Antibody variants against the THUMP domain of methyltransferase K/L

The target is the THUMP domain of ribosomal RNA large subunit methyltransferase K/L from Hydrogenovibrio crunogenus.

Target sequence: VGYRSCLWSRLANRIYLVLLETELPNQEALSSVVQSIDWSKHIDKEGTFAVSFSGQGLGITHSHYGALKIKDGIVDYFREHYQVRPSIDTEVPDIRVHGHLNRNQLTLSLDL

Starting antibody Fv, numbered sequentially along each chain: VH: QVQLQESGPGLVKPSQTLSLTCSFSGFSLRDSRYGAGWIRQPSGKGLEWLAYILWNDGTYYNPSLKSRLTISKDTSKNQVSLKITSVTAADTAVYFCARVKNLALDYWGQGTLVTVSS VL: DIQMTQSTSSLSASVGDRVTITCRASQRVGPALAWYQQKPGKAVKLLIYYASILQSGVPSRFSGSGSGTDYTLTISSLQQEDFATYFCQQAFLLHTTFGQGTKLEIK

Modelled complex:
């Protein structure tokens, strides 16, 4: 378990574990940068997850689109490396992933 | 201004544990934008990544060396450490620390030579 | 695990030349590809990150390009100070791998 240190956040009474904070080069890189994370450390390839998104930047103005691109990156990671993928469960997922974009600064977190 | 300084033993005998420390200034290891890494370079050879540690203590190790490596950090001292157990002559190299930002190594220390010899 | 190959270990060129150094990945890598310059007695210097973004303070004669498995570093007009060894690096899955380096020498 690689979650010994967590960044506390009082927003929405949630605890976030920040996985990556990085500047995106452009909108098209969102799913590719997400794909570069070793998601197998965080999501069981036969488990479930859900993605949420907040903020805007680089022409991304809608949370659904941001969440979709992050979901695509995670799915592409598992498809490329394991030939299976975790399932989406928006109600009771094993892992909740949150992306936040401020201008070009992306923050990817696990919502614990 | 960002500065990184490696500190190491210079000479280590085979089978011992090599311990290295990197001191950072000009930024904080508590900042979620940054991490730290260790890279080594044997004489006349290329660069070999050893380990990363991120702000959240997430650790990533070179798989070929993972069983012998431990990376850790002390945010109160703004320092990162690396231990390599059971060293051999193959571990003789210049050891660099570097800052991780935007998935790249944007600042490097000058390196410290570690020689493993009887 | 991803292997990064710089097929040319040494390259000779003259001041003013356009120089291209190549790096090939054993499988597709994401945008997290970087180029570094190493000179004896100096700290290693980041030139390019995210395959094509120039690091602050790096001269504009340096540029990076590529996608998928094939990446290049270009120096549009070689200067005396550009003698160095150049390494590519990828950090896909936060498991970084360096190419073996390309030493750039003056003719």
């Amino acid at each position: 378990v690689g979650y010994r240190s967590c960044l506390w956040s009082r927003l929405a009474n949630r605890i976030y574990l920040v996985l990556l904070e990085t500047e995106l080069p452009n909108q098209e890189a969102l799913s590719s940068v997400v794909q570069s994370i070793d998601w197998s450390k965080h999501i069981d390839k036969e488990g479930t997850f859900a993605v949420s998104f907040s903020g805007q930047g680089l022409g991304i103005t809608h949370s659904h689109y941001g969440a979709l691109k992050i979901k695509d990156g995670i799915v592409d990671y598992f498809r490329e490396h394991y030939q299976v993928r975790p399932s989406i469960d928006t109600e009771v997922p094993d892992i909740r992933v949150h992306g936040h974009l401020n201008r070009n600064q992306l923050t990817l977190s696990l919502d614990l | 201004q960002v500065q990184l300084q490696e500190s190491g033993p210079g000479l280590v005998k085979p089978s011992q544990t090599l311990s290295l420390t990197c001191s950072f200034s000009g930024f904080s290891l508590r900042d979620s934008r940054y991490g730290a890494g260790w890279i080594r370079q044997p004489s006349g050879k290329g660069l070999e990544w050893l380990a990363y540690i991120l702000w959240n203590d997430g650790t990533y190790y070179n798989p070929s060396l993972k069983s012998r490596l431990t990376i850790s950090k002390d945010t109160s001292k703004n320092q990162v450490s690396l231990k390599i157990t059971s060293v051999t002559a193959a571990d003789t190299a210049v050891y660099f620390c570097a800052r991780v930002k935007n998935l790249a190594l944007d600042y490097w220390g000058q390196g410290t030579l570690v020689t493993v010899s009887s | 695990d991803i292997q990064m190959t710089q097929s040319t270990s040494s390259l000779s060129a003259s001041v003013g030349d356009r120089v291209t150094i190549t790096c090939r990945a054993s499988q597709r890598v994401g945008p997290a590809l970087a180029w570094y310059q190493q000179k004896p007695g100096k700290a290693v210097k980041l030139l390019i990150y995210y395959a094509s973004i120039l690091q602050s303070g790096v001269p504009s004669r340096f540029s990076g390009s590529g996608s998928g498995t094939d990446y290049t570093l270009t120096i549009s007009s070689l200067q005396q100070e550009d003698f160095a060894t150049y390494f590519c690096q990828q950090a896909f899955l936060l498991h970084t791998t360096f190419g073996q380096g390309t030493k750039l020498e003056i003719k």

All structures and binding outcomes described here are computed predictions, not measurements.

1. Relative to the starting design, heavy-chain N102H is predicted to make the antibody a far poorer binder of the target. The asparagine, in CDR-H3, lies against target E23 and hydrogen-bonds to T22, to E23 and to the E23 backbone. With histidine, the antibody cannot be placed reliably on the target. The ring may be unable to present a donor and an acceptor where the compact amide does. The starting sequence remains the working design.

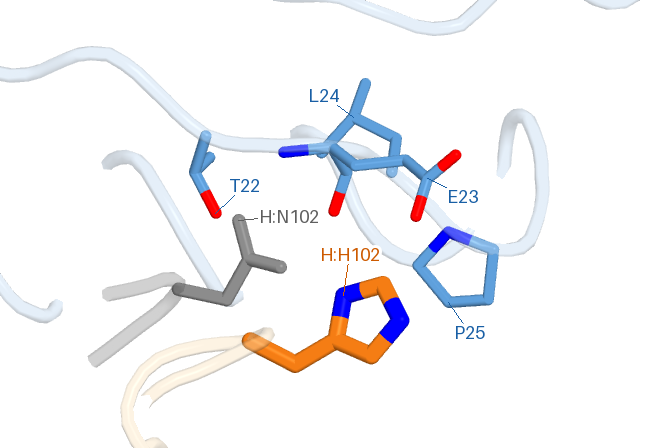
Heavy-chain N102H, with the old side chain in gray, the new one in orange and target T22, E23, L24 and P25 in blue. These views use one predicted model apiece and draw its polar contacts as dashes; the text follows the consensus of the predictions, so the two can differ.

2. The light-chain L93M variant is predicted to bind less strongly than the working design. Like leucine, methionine at this CDR-L3 position forms a main-chain hydrogen bond with target S36 and rests against Y77 and H81, and it also reaches D38. Elsewhere, the backbone of heavy-chain T59 loses its hydrogen bond to target K41, which may outweigh the added contact. Leucine is retained.

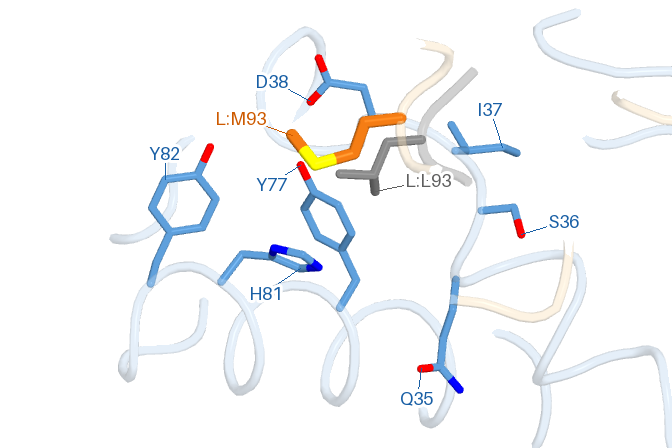
Light-chain L93M beside target S36, D38, Y77 and H81.

3. With light-chain A32L, the antibody is expected to bind more tightly. The CDR-L1 alanine has no stable contact with the target, whereas leucine reaches S32 and V33 on a target helix. Heavy-chain L103 also gains contact with target V33, and light-chain P31 with target A29. In exchange, heavy-chain N102 no longer lies against target E23, light-chain Y50 loses its hydrogen bond to that residue's backbone, and light-chain L93 leaves target Y77. Filling a gap beside the helix with a nonpolar side chain appears to be worth these losses. A32L joins the working design.

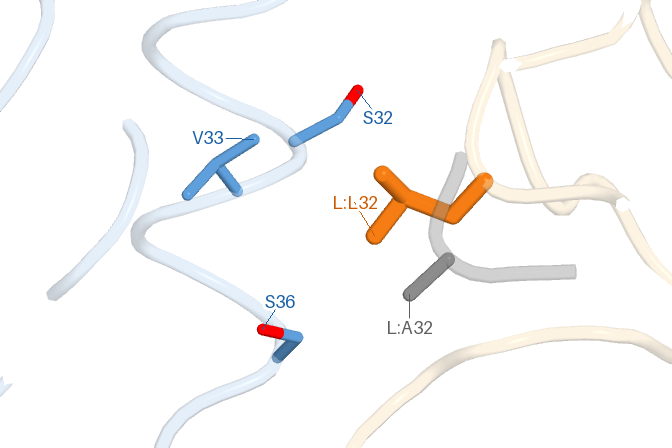
Light-chain A32L beside target S32, V33 and S36.

4. Relative to the working design, heavy-chain N102A gives a far poorer predicted binder. The methyl group of alanine cannot replace the amide that hydrogen-bonds to target T22 and E23, and no dependable model of the complex emerges. This suggests that these bonds help to position CDR-H3 on the target strand. Asparagine stays.

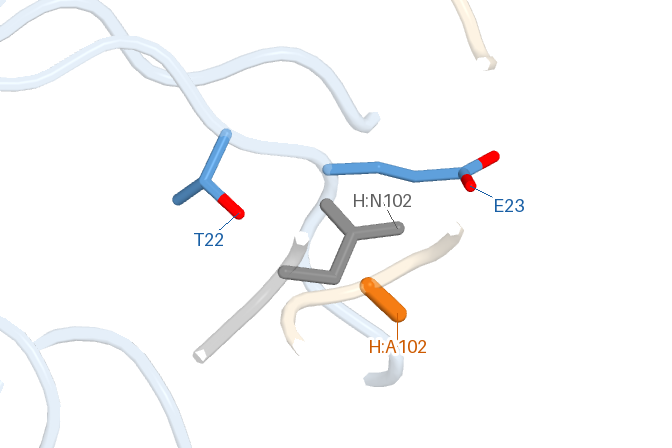
Heavy-chain N102A with target T22 and E23.

5. The heavy-chain N102S variant is predicted to bind much less strongly. Serine only grazes target T22 and E23, where asparagine forms hydrogen bonds. The hydrogen bond from light-chain Y50 shifts from target T22 to the E23 backbone, heavy-chain W55 replaces heavy-chain R33 against target E21, and heavy-chain Y60 trades contact with target D38 for a hydrogen bond to target Y3. Although polar, serine seems too short to do the work of the amide. The edit is discarded.

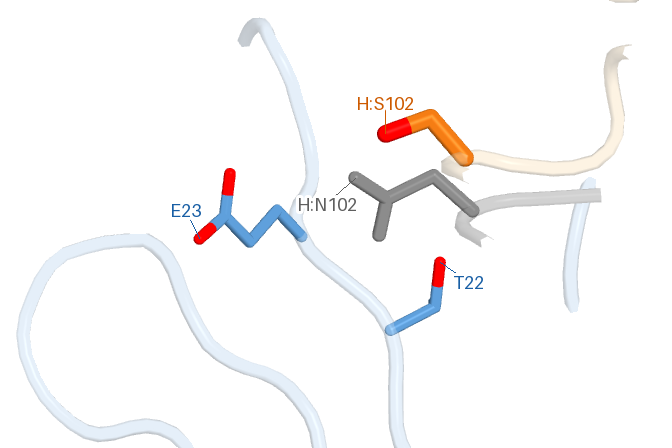
Heavy-chain N102S with target T22 and E23.

6. With light-chain L32Y, the antibody is expected to bind far less tightly. Leucine fits against target S32 and V33, but the tyrosine variant has no reliable placement from which to read new contacts. A plausible explanation is that the space beside the helix accommodates leucine but not a long, rigid aromatic side chain. The working design keeps leucine.

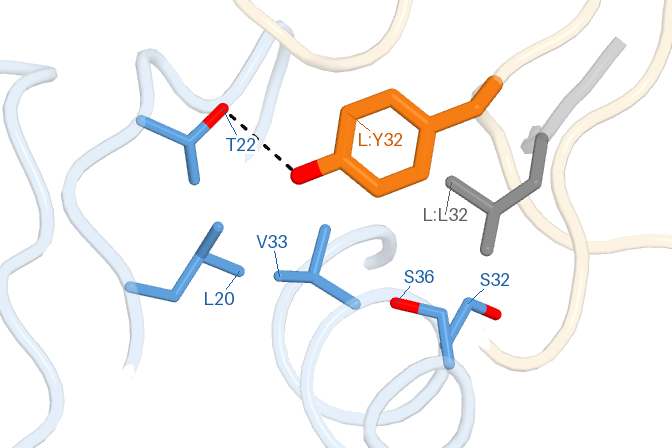
Light-chain L32Y among target L20, T22, S32, V33 and S36.

7. Compared with the working design, light-chain Y50I makes the antibody a much poorer binder in the prediction. The CDR-L2 tyrosine hydrogen-bonds to target T22 while lying against P25 and V33, thereby linking a strand, a loop and a helix. Isoleucine keeps only the P25 contact. At target E23, light-chain Y49 gains a hydrogen bond, while heavy-chain N102 loses one and gains packing contact. The cost probably reflects the loss of both the ring's reach and its hydroxyl, which this edit cannot separate. Tyrosine is retained.

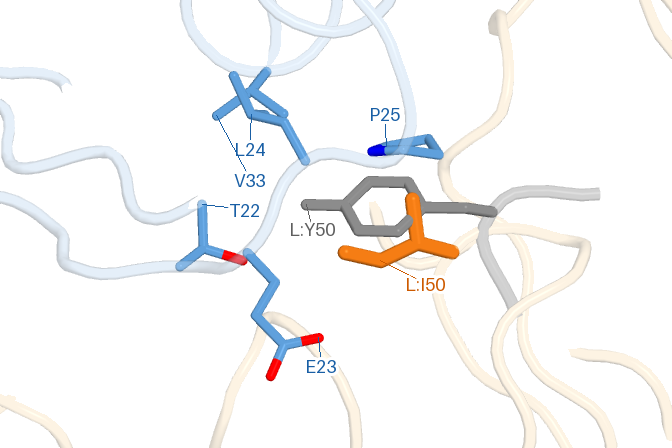
Light-chain Y50I near target T22, E23, P25 and V33.

8. The light-chain I53V variant is predicted to bind about as strongly as the working design. Isoleucine in CDR-L2 rests on target P25, and valine, one carbon smaller, only brushes it. Close packing from this position therefore seems to matter little, perhaps because light-chain Y50 also covers the proline. The edit is not carried forward.

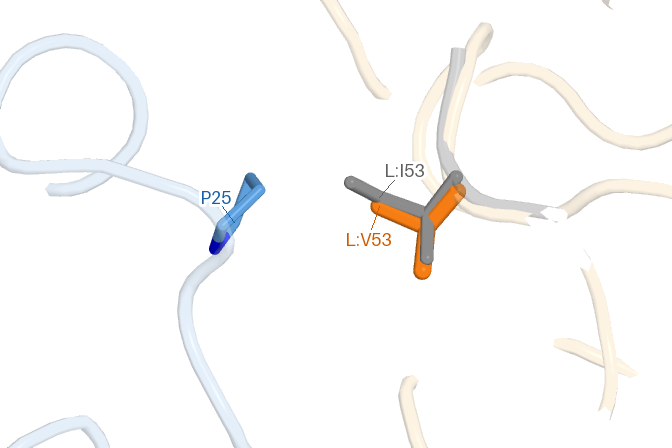
Light-chain I53V next to target P25.

9. With heavy-chain R33K, the antibody is expected to bind about as tightly. Arginine and lysine at this CDR-H1 position both lie against target E21. Each places a long, positively charged side chain beside an acidic residue, so the guanidinium group of arginine appears to offer no particular advantage. The working design is unchanged.

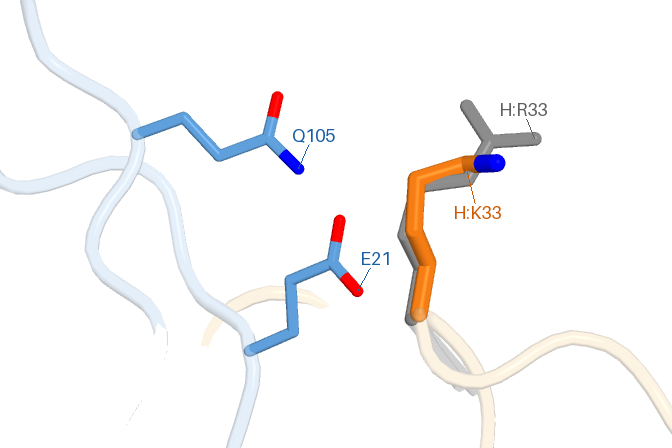
Heavy-chain R33K with target E21 and Q105.

10. Relative to the working design, heavy-chain N102Y is predicted to yield a far poorer binder. A bulky ring replaces the amide bonded to target T22 and E23, and the binding arrangement becomes uncertain. Histidine, alanine, serine and tyrosine all fare much worse here, which points to a need for both the length and the hydrogen-bonding pattern of asparagine. It is kept.

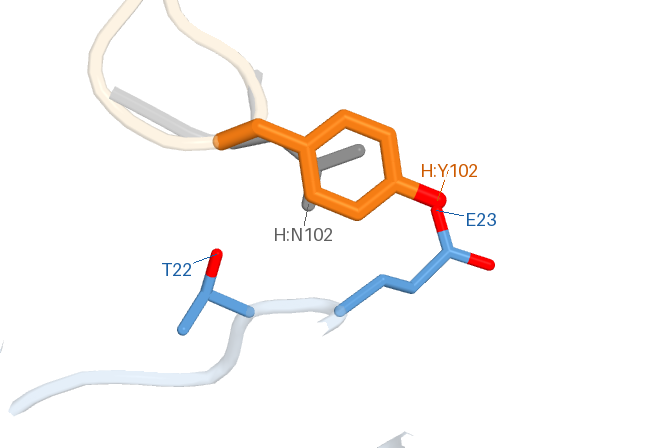
Heavy-chain N102Y, overlaid on the earlier design's pose, with target T22 and E23.

11. The heavy-chain W55R variant is computed to bind about as strongly. Tryptophan in CDR-H2 sits against target V18, which arginine scarcely reaches. Meanwhile, heavy-chain N56 gains contact with target L17, heavy-chain Y60 hydrogen-bonds to the backbone of target D38, and heavy-chain N102 settles against target E23. These gains may offset the loss, or the large ring may contribute little to begin with. The edit is not adopted.

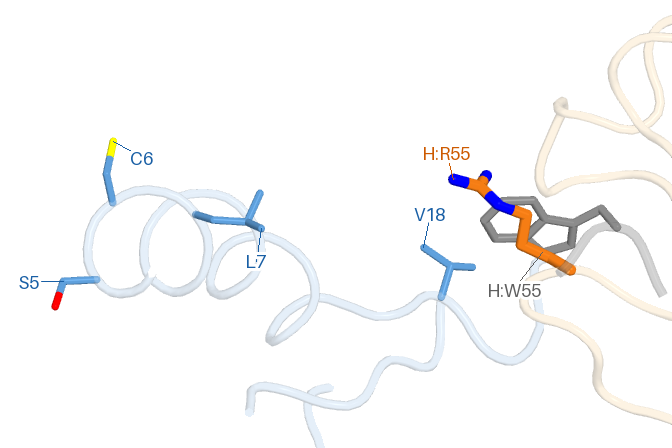
Heavy-chain W55R near target S5, C6, L7 and V18.

12. With light-chain L94S, the antibody is expected to bind more tightly. The CDR-L3 leucine forms a main-chain hydrogen bond with target S36 and touches D38, Y77 and H81. Serine gives up the aromatic neighbours, keeps the rest and adds a hydrogen bond to the S36 backbone. In this model, light-chain L93 also picks up a main-chain bond with target S36, and light-chain H95 a hydrogen bond to target E80. A small hydroxyl-bearing residue seems to suit this helix end, where backbone groups are available for bonding. L94S joins A32L in the working design.

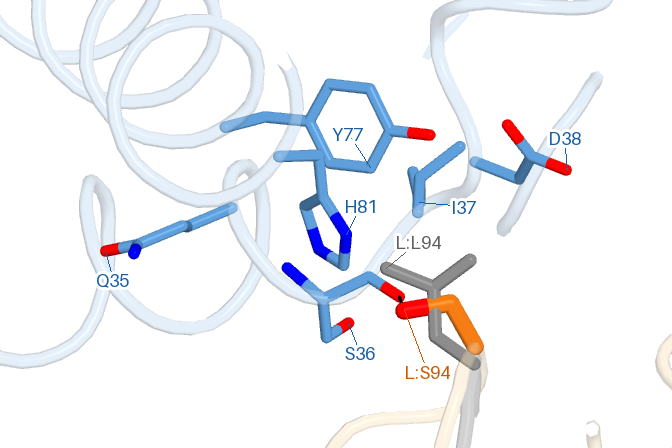
Light-chain L94S beside target S36, D38, Y77 and H81.

13. Against this working design, heavy-chain Y60F makes the antibody a poorer predicted binder. The CDR-H2 tyrosine leans on target D38, and phenylalanine, lacking only the hydroxyl, hardly meets it. The newly gained bonds of light-chain L93 and H95 disappear, as does the contact of heavy-chain R33 with target E21, although light-chain Y50 regains its bond to the target E23 backbone. A polar tip may help to seat this side chain against the acidic loop residue. Tyrosine stays.

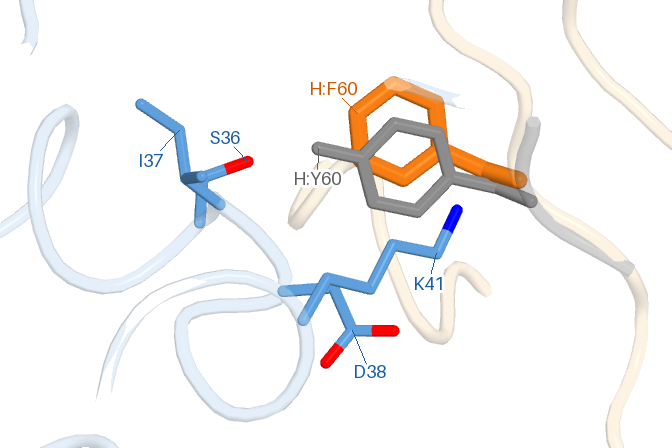
Heavy-chain Y60F with target S36, I37, D38 and K41.

14. The light-chain L32Y variant, now made with light-chain S94 present, is again predicted to bind far less strongly. Replacing the leucine that touches target S32 and V33 once more leaves no trustworthy model of the complex. The change in CDR-L3 evidently does not relieve the presumed crowding beside the helix, and leucine is retained.

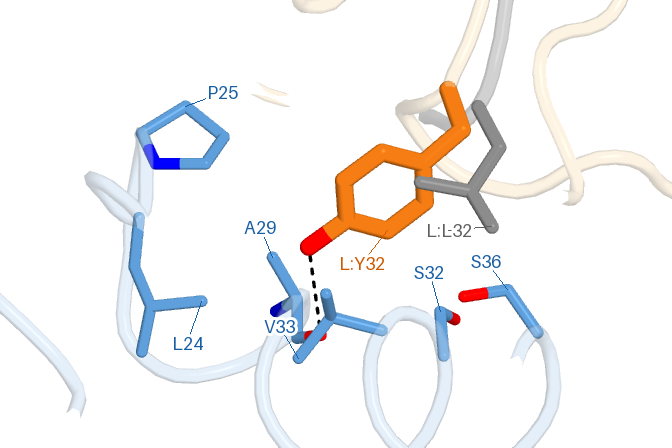
Light-chain L32Y among target P25, A29, S32, V33 and S36.

15. With heavy-chain Y60R, the antibody is expected to bind about as tightly. Arginine maintains the tyrosine's contact with target D38 but brings its positive charge close to that of target K41. Heavy-chain N56 gains contact with target L17, while heavy-chain L103 leaves target L20, light-chain F92 leaves target S36, and light-chain S94 loses its added bond to the S36 backbone. The result fits a preference for a long side chain with a polar end, with any attraction to the aspartate perhaps cancelled by repulsion and lost contacts. The working design keeps tyrosine.

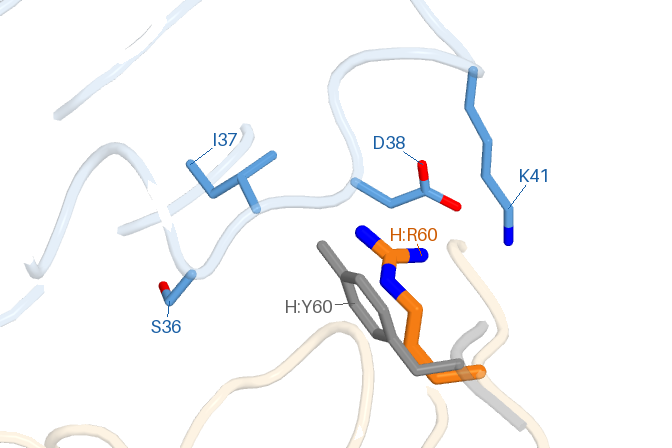
Heavy-chain Y60R with target S36, I37, D38 and K41.

16. Relative to the working design, heavy-chain W55V is predicted to make the antibody a better binder. Tryptophan contacts only target V18, whereas the smaller valine meets both V18 and L19. The adjacent heavy-chain N56 gains contact with target L17, and light-chain Y50 now lies against target E23 and bonds to its backbone. A compact, branched, nonpolar residue may let CDR-H2 fit this hydrophobic stretch of strand more closely than tryptophan or arginine does. W55V is carried forward.

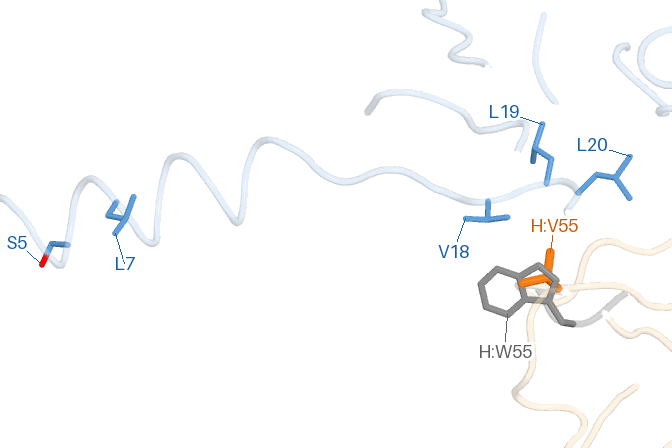
Heavy-chain W55V near target L7, V18, L19 and L20.

17. The heavy-chain N56Q variant is predicted to bind about as strongly as the working design. Asparagine in CDR-H2 touches target L17 and hydrogen-bonds to the V18 backbone. The longer glutamine touches target C6, L7, L17 and V18 and bonds to the L7 backbone instead. The amide apparently exchanges one backbone partner for another, but the contacts do not explain why the broader packing brings no gain. Asparagine is retained.

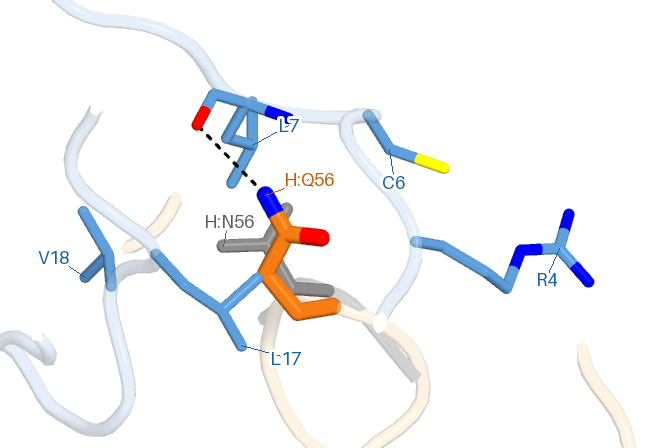
Heavy-chain N56Q near target C6, L7, L17 and V18.

The best design of the series combines light-chain A32L and L94S with heavy-chain W55V. Its interface is modelled with confidence, and it is predicted to bind far better than the starting design.

Final sequence: VH: QVQLQESGPGLVKPSQTLSLTCSFSGFSLRDSRYGAGWIRQPSGKGLEWLAYILVNDGTYYNPSLKSRLTISKDTSKNQVSLKITSVTAADTAVYFCARVKNLALDYWGQGTLVTVSS VL: DIQMTQSTSSLSASVGDRVTITCRASQRVGPLLAWYQQKPGKAVKLLIYYASILQSGVPSRFSGSGSGTDYTLTISSLQQEDFATYFCQQAFLSHTTFGQGTKLEIK

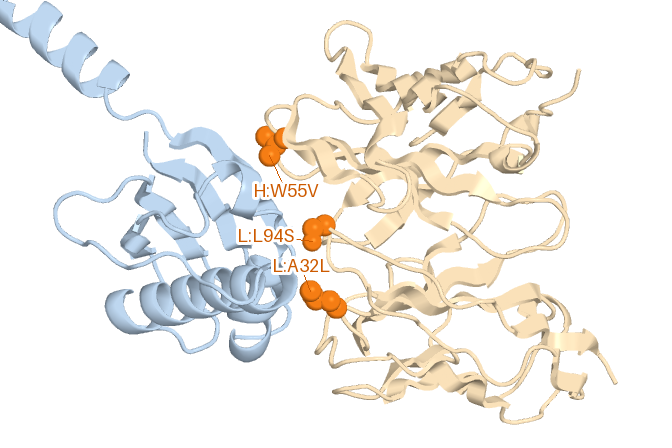
The whole final complex, with the target in pale blue, the antibody in pale orange and the side chains that differ from the start as orange spheres.

The predictions favor an antibody anchored at target T22 and E23 by asparagine at heavy-chain 102 and tyrosine at light-chain 50, whose ring also covers target P25 and V33. Around this anchor they favor aliphatic side chains sized to their sites: leucine at light-chain 32 against target S32 and V33, and valine at heavy-chain 55 against target V18 and L19. Near target S36 and D38 they favor serine at light-chain 94 for backbone hydrogen bonding, leucine over methionine at light-chain 93, and a polar-tipped residue, tyrosine or arginine, at heavy-chain 60. Conservative edits at light-chain 53 and heavy-chain 33 and 56 make little predicted difference. The predictions argue against phenylalanine at heavy-chain 60 and, most strongly, against replacing heavy-chain N102, exchanging light-chain Y50 for isoleucine, or placing a residue as bulky as tyrosine at light-chain 32.